# A minibinder for Babesia ADP-ribosylation factor

The target was ADP-ribosylation factor from Babesia.

Target sequence: MAFLLEKIANIRKTQNINVFLCGLRSSGKTTLLYKSLMNDWHNICTEIEPTTLYHYEELHFGGMKYGIWDFSGDVKVRYIPAYVARQVQATAVVYLVTGMEHSTTARNEMMDWIHSMERDDAFATSIFIVLFNKISPDEHSHSMEEYMKDNLLNKDRFLFLNVNVTLGLHDPNWVKALEIIRTHYKKHTTAS

Starting binder sequence: MTELQYVAIIYGIESDNKEEIVKRLRNIAETGEYEIDGETYGAEDEIDIFFINLAKAILEAVEQ

This is the structural model for those sequences.
């Protein structure tokens, strides 16, 4: 078995709030992740195979342990989240939008990726959160939010928040997202 | 099949037939080409090389 499969199997044994952090290349997802870890984790994994497709880090927040899966934004990696979601329960999908989705190609790639998870039964109980990264404000997040609402299969599953990824856990909307994810996790774990 | 079926999802393969999955993975390992959503990729970048090597590693594990 590949190193990827062994690593996922080990993580599967934990009781983490699994968050799937997604977005196109240069969206700021890795920045958000490591700024949220603060002082404890600036090391990049030196192993090539798992870190080519995703970075996995554990965030301790609000008395809970979050397993953050920072997936590569490359289109070739599109089905890696679906594979992982069948191994661990994906409590949340967090999609980071930079406002650089100006071209029709970039917008289609974004929506194709979101739809691939929206349609997949492995994500049927996942909460979807779209983060607009204010660091790149050239396009209005309002117009992108309207575009996405018009193109999502079920817009009522989606929350939309503005963030500054450089603030990490000092960003009140990112903290709000983490709190909403925790509430969703407890509701679907305890009520079962 | 459960693990092989789940791993095949990485390549966008939806099948419950172990022999079909193995055949498709062997083709990837032999040609150095794989397909995601109708687009064919070769061994050009780091991701391509990983996917090709993963197919080889899966085949080795299955055939033990």
């Amino acid at each position: 078995m590949a190193f990827l499969l062994e690593k996922i199997a080990n993580i599967r044994k934990t009781q983490n709030i699994n968050v799937f952090l997604c977005g196109l290349r240069s969206s700021g997802k890795t920045t958000l992740l490591y700024k949220s870890l603060m002082n404890d984790w600036h090391n990049i994994c030196t192993e090539i195979e798992p870190t080519t497709l995703y970075h996995y880090e554990e965030l301790h927040f609000g008395g809970m342990k979050y397993g953050i899966w920072d997936f590569s934004g490359d289109v070739k990696v599109r089905y890696i989240p679906a594979y992982v979601a069948r191994q661990v329960q994906a409590t949340a999908v967090v999609y980071l939008v930079t406002g650089m989705e100006h071209s029709t190609t970039a917008r289609n790639e974004m929506m194709d990726w979101i739809h691939s998870m929206e349609r997949d039964d492995a994500f049927a109980t996942s909460i979807f959160i779209v983060l607009f990264n204010k660091i790149s404000p050239d396009e209005h997040s309002h117009s992108m939010e309207e575009y996405m609402k018009d193109n999502l299969l079920n817009k009522d599953r989606f929350l939309f928040l503005n963030v500054n990824v450089t603030l990490g856990l000092h960003d009140p909307n990112w903290v709000k997202a983490l709190e909403i994810i925790r509430t969703h996790y407890k509701k679907h774990t305890t009520a079962s | 099949m459960t693990e092989l079926q789940y791993v095949a999802i990485i390549y966008g393969i939806e099948s419950d037939n172990k022999e079909e999955i193995v055949k498709r993975l062997r083709n990837i390992a032999e040609t150095g080409e794989y397909e995601i959503d109708g687009e064919t990729y070769g061994a050009e970048d780091e991701i391509d090389i990983f996917f090709i090597n993963l197919a080889k590693a899966i085949l080795e594990a299955v055939e033990q």

The structures and binding effects that follow may be plausible, but all were computed and none was measured.

## The binder's third helix

The first round made the mutation F51L in the binder's third helix, and the modelled interface improved. F51 had packed against the target's K76 and I80, whereas leucine only grazed K76 and V77. Elsewhere, binder I36 came to rest on K76, and binder I47 lost contact with V77. The smaller side chain may have let its neighbours settle differently around the lysine, although the contacts offered no clear explanation. The L51 design became the current lead.

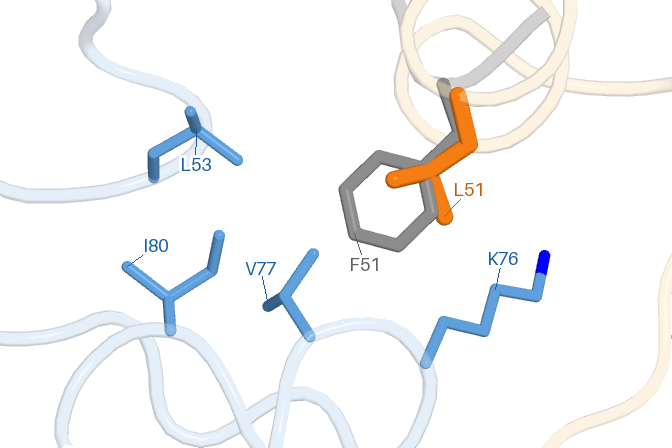
Binder mutation F51L near target L53, K76, V77 and I80, with the old side chain in gray, the new one in orange and target residues in blue. The close-ups each come from a single predicted structure, whose polar contacts are dashed; some don't hold up in repeat predictions, and the text doesn't count them.

Round two tried N53S in the same helix, and computed binding stayed about level. Neither asparagine nor serine made steady contact with the target, so exchanging these small polar residues had little to act on. The current lead kept N53.

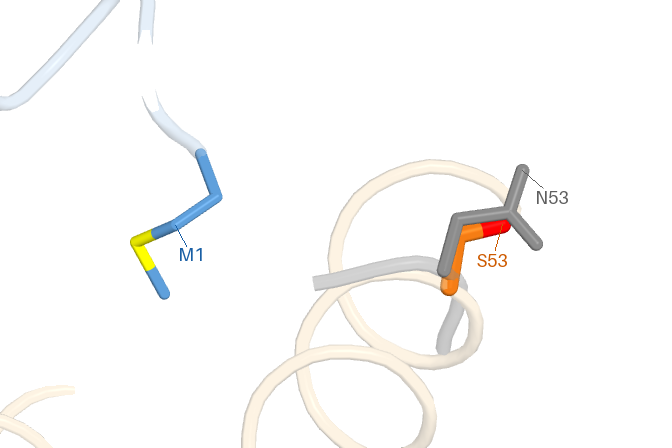
Binder mutation N53S, shown with target M1.

## The first helix and the loop after it

In round three, I9M in the binder's first helix was disfavored by the calculation. Isoleucine had packed on the target's A82 and R86, but methionine held only R86. Both side chains are hydrophobic, so shape was the likelier issue: a compact, branched residue probably fitted against the small alanine better than a long, flexible one. I9 stayed.

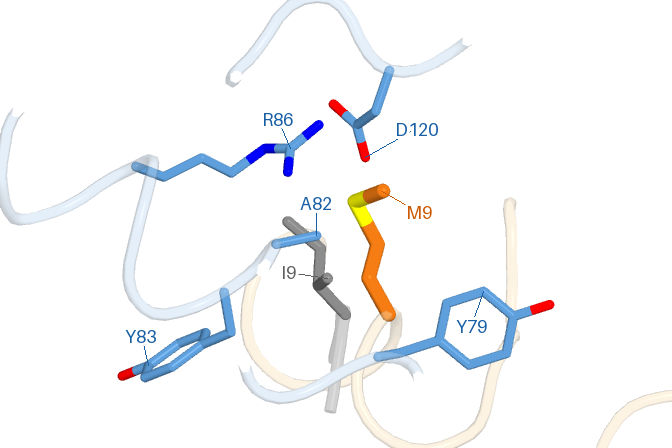
Binder mutation I9M among target Y79, A82, Y83, R86 and D120.

With E14Y, in the loop after that helix, computed binding went up in round four. The glutamate had made no lasting contact with the target. Tyrosine packed on target Y79 and D120 and formed a hydrogen bond to D120. Its chemistry seemed well matched to this spot, offering a ring to lie against another aromatic residue and a hydroxyl able to donate to a carboxylate, which glutamate would tend to repel. Y14 was carried forward.

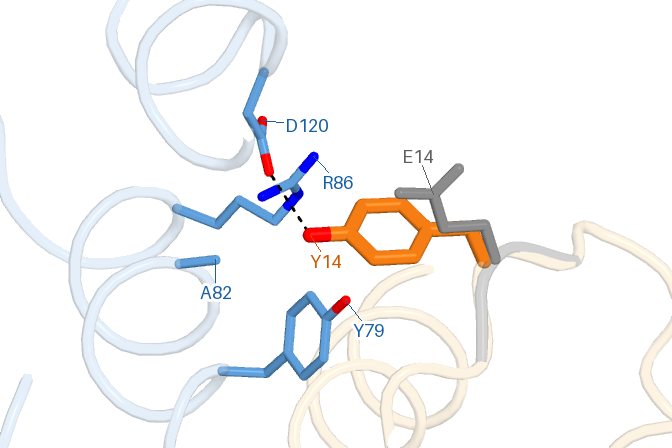
Binder mutation E14Y near target Y79, A82, R86 and D120, with the old binder laid onto the new pose.

## Across the binder's helices and loops

Round five returned to the third helix with I58V, and the modelled interface improved. Neither residue touched the target steadily, and the only contact change was that binder I47 left target T52. Removing a methylene group might have adjusted the binder's own packing, but the contacts did not explain the result. V58 joined the current lead.

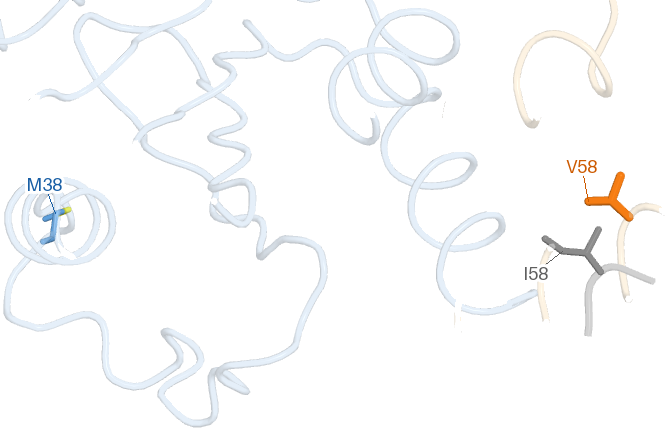
Binder mutation I58V, shown with target M38.

Round six combined Q5E and Y6Q in the first helix, a pair that was favored by the calculation. Position 5 had no steady target contact before or after. At position 6, glutamine preserved the tyrosine's packing on target Y83 and R86 and added a hydrogen bond to Q87. An amide can both donate and accept hydrogen bonds, making it a natural partner for another glutamine. That bond was a plausible contributor, but because the mutations arrived together, neither could take the credit alone. Both were kept.

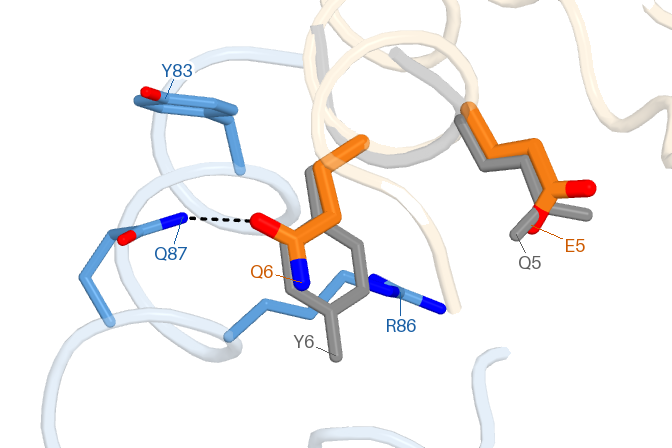
Binder mutations Y6Q and Q5E, shown with target Y83, R86 and Q87.

Round seven introduced Y14N in the binder's loop, and computed binding went down sharply. Asparagine retained neither the packing on target Y79 and D120 nor the hydrogen bond to D120. The binder's M1 and Q6 also lost their contacts with target R86. Asparagine can donate hydrogen bonds, but it was presumably too short to reach, and it had no ring to pack. Taken with the earlier glutamate, this suggested that polarity alone was not enough here. The current lead retained Y14.

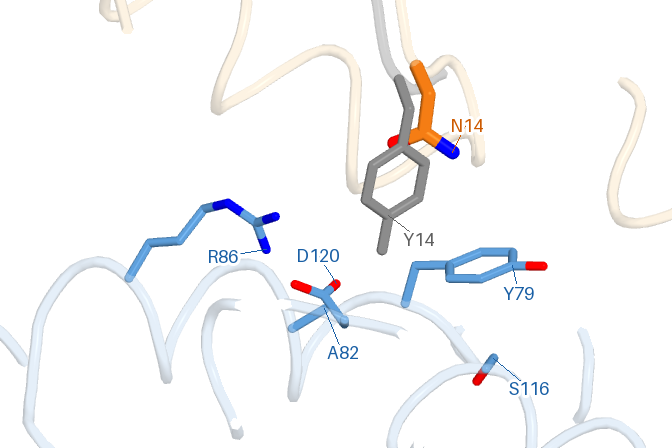
Binder mutation Y14N near target Y79, A82, R86, S116 and D120.

The modelled interface deteriorated in round eight, which placed I47S in the third helix. Isoleucine had packed on D74 and K76 in a target loop. Serine still touched K76 and formed a hydrogen bond to D74, while binder I36 lost its contact with K76. A new hydrogen bond need not be a net gain, since both partners must give up bonds to water to make it. Here it apparently failed to make up for the lost hydrophobic bulk, and I47 remained.

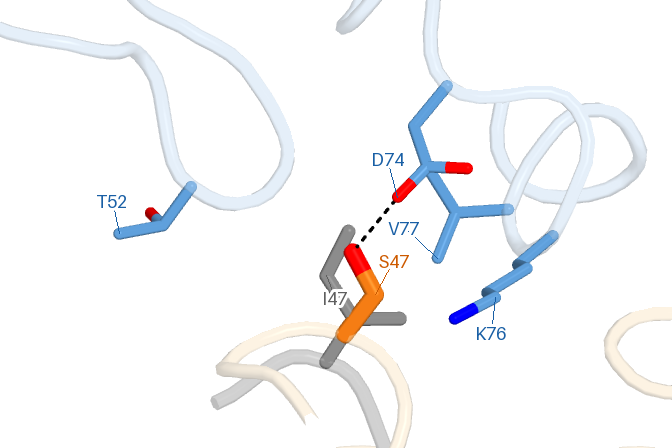
Binder mutation I47S beside target T52, D74, K76 and V77.

In round nine, I9W in the first helix was strongly disfavored by the calculation. Like methionine, tryptophan packed on target R86 but lost A82. This time the effect spread, and binder Y14 lost its packing on target Y79 and D120 along with its hydrogen bond. The large indole ring may have crowded the site enough to displace the tyrosine. The mutation was dropped.

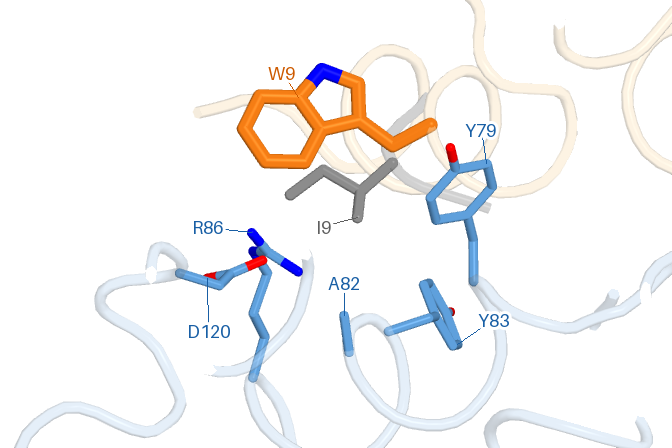
Binder mutation I9W among target Y79, A82, Y83, R86 and D120.

Round ten paired I10V in the first helix with Y34M in the first strand, and computed binding fell steeply. Valine packed on the same target residues as isoleucine had, I80 and Y83. Y34 had only brushed target K76, and methionine made no steady contact. Elsewhere, binder I9 lost target A82 and binder E46 lost T52, while binder L51 gained packing on V77. A smaller residue at 10 might have loosened the fit, or the ring at 34 might have supported the binder's fold, but this round could not separate the two. Neither mutation was kept.

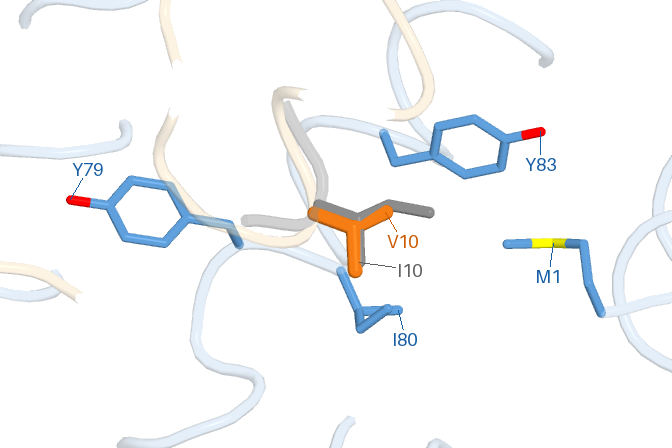
Binder mutation I10V, shown with target M1, Y79, I80 and Y83.

For I47N, in round eleven, computed binding went down. Asparagine in the third helix formed a hydrogen bond to target D74 and packed on V77, giving up the isoleucine's packing on D74 and K76. Serine and asparagine had now both found the aspartate, and both had fallen short of isoleucine. The likely lesson was that nonpolar surface against this loop mattered more than a hydrogen bond, despite the loop's charges. I47 stayed in the current lead.

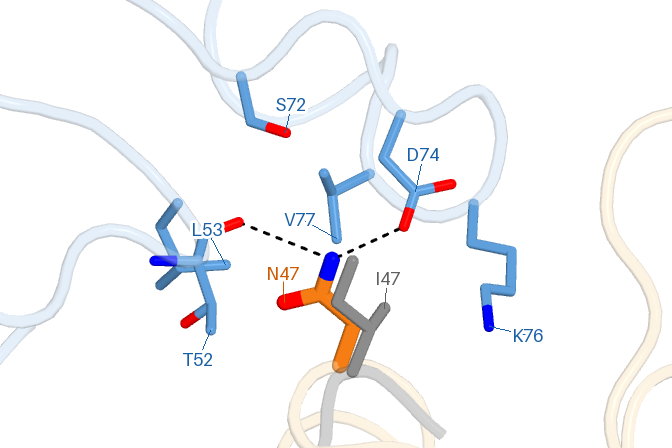
Binder mutation I47N beside target T52, L53, S72, D74, K76 and V77.

Round twelve tested Q6M in the first helix, and the modelled interface deteriorated. Methionine packed on target Y83, R86 and Q87 but lacked the glutamine's hydrogen bond to Q87, and binder Y14 lost its packing on D120. Since the two side chains are similar in length, the comparison pointed to the amide as the useful feature. Unlike position 47, this site appeared to reward a polar group. Q6 was retained.

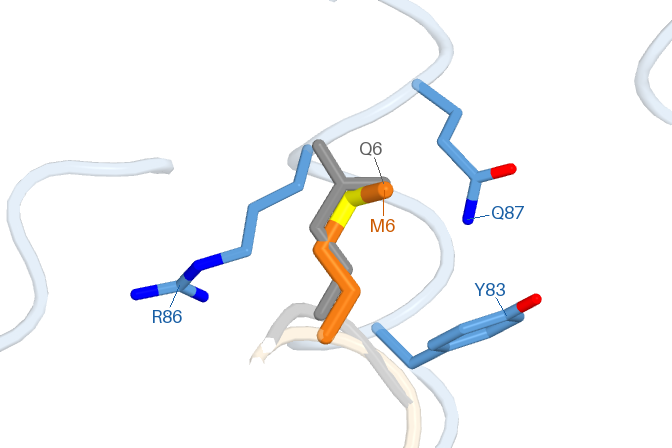
Binder mutation Q6M against target Y83, R86 and Q87.

In round thirteen, the binder loop mutations G12M and D37F were together heavily disfavored by the calculation. The variant could not be placed on the target with confidence, so its contacts were unknown. In the current lead, G12 lay lightly against target Y79, while D37 formed a salt bridge with R78 and both packed on and hydrogen-bonded to Y79. Phenylalanine could not supply that charge, and methionine may have demanded space or restricted a backbone that needed glycine. Either could have been responsible, and both were discarded.

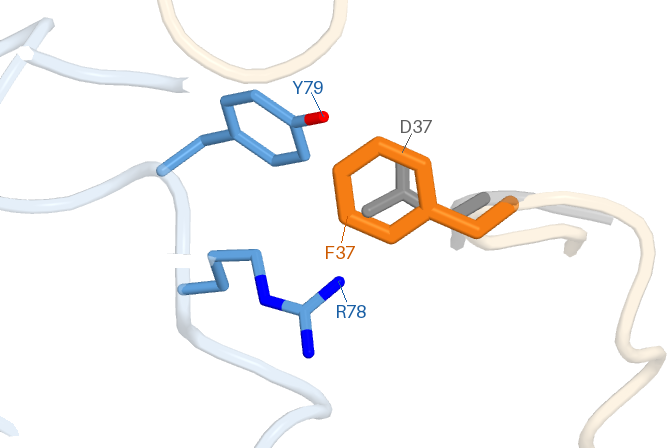
Binder mutation D37F near target R78 and Y79, with the variant laid onto the earlier design's pose.

Round fourteen put I9H in the first helix, and the modelled interface deteriorated markedly. Histidine formed a hydrogen bond to target R86 in place of the packing on A82 and R86. Binder V7 picked up a contact with target M1, but binder Y14 again lost its hold on Y79 and D120. Every replacement for I9 had lost A82, and both ring-shaped ones had also dislodged Y14, suggesting a tight space suited to a branched aliphatic residue. I9 was kept.

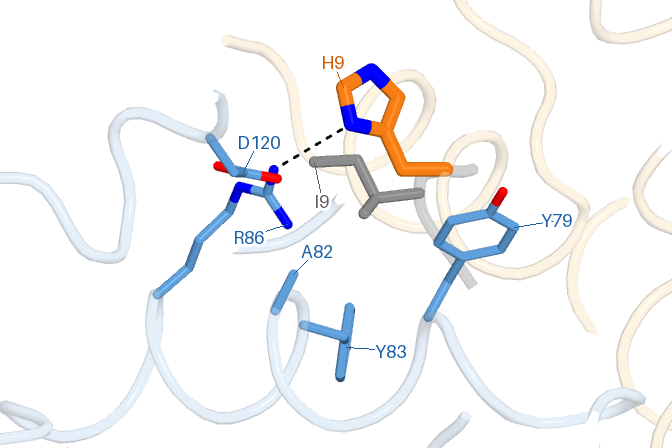
Binder mutation I9H among target Y79, A82, Y83, R86 and D120.

With Q6I in the first helix and G12F in the following loop, computed binding dropped sharply in round fifteen. No reliable bound arrangement emerged. Isoleucine lacked the amide that suited target Q87, and phenylalanine added a large ring where glycine had just touched target Y79. Both variants that replaced G12 had lost a dependable pose, which cast suspicion on bulk there, although each carried a second mutation. The current lead was unchanged.

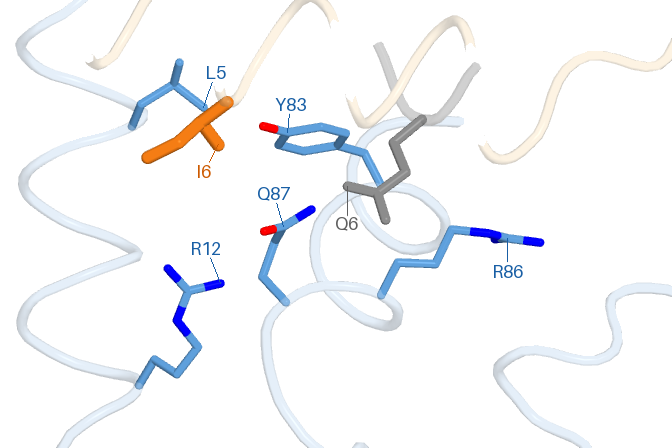
Binder mutation Q6I, shown with target L5, R12, Y83, R86 and Q87, with the variant laid onto the earlier design's pose.

## The interface as a whole

The best design was the one reached in round six, carrying Q5E, Y6Q, E14Y, F51L and I58V. The calculation favored it over the starting binder by a wide margin and modelled its interface with confidence.

Final binder sequence: MTELEQVAIIYGIYSDNKEEIVKRLRNIAETGEYEIDGETYGAEDEIDIFLINLAKAVLEAVEQ

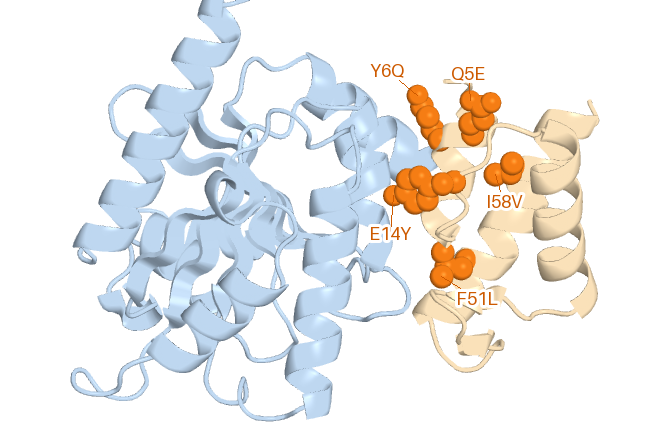
The final complex, with the target in pale blue, the binder in pale orange and side chains that differ from the start as orange spheres.

Along the target's helical surface from Y79 to Q87, the predictions favored a branched hydrophobic residue at binder position 9, against A82 and R86, and a glutamine at 6, able to hydrogen-bond to Q87. Between them, binder I10 packed on I80 and Y83. At 14 they favored tyrosine, with the reach to pack on target Y79 and bond to D120.

At the target's loop around K76, the predictions favored isoleucine at binder position 47 and leucine over phenylalanine at 51. The modelled interface also rested on binder I36 and Y41 packing on K76, binder D45 and D48 forming salt bridges with it, binder D37 pairing with target R78, and binder F50 lying on target L4 and L53. None of these was mutated alone, so their individual worth remained uncertain.

The calculations argued against methionine or rings at binder position 9, small polar residues at 47, asparagine or glutamate at 14, and methionine in place of the amide at 6. More tentatively, they favored leaving I10, G12, Y34 and D37 as they were. Throughout, a new hydrogen bond tended to accompany better predicted binding when packing was preserved or extended, and worse when it replaced a hydrophobic fit.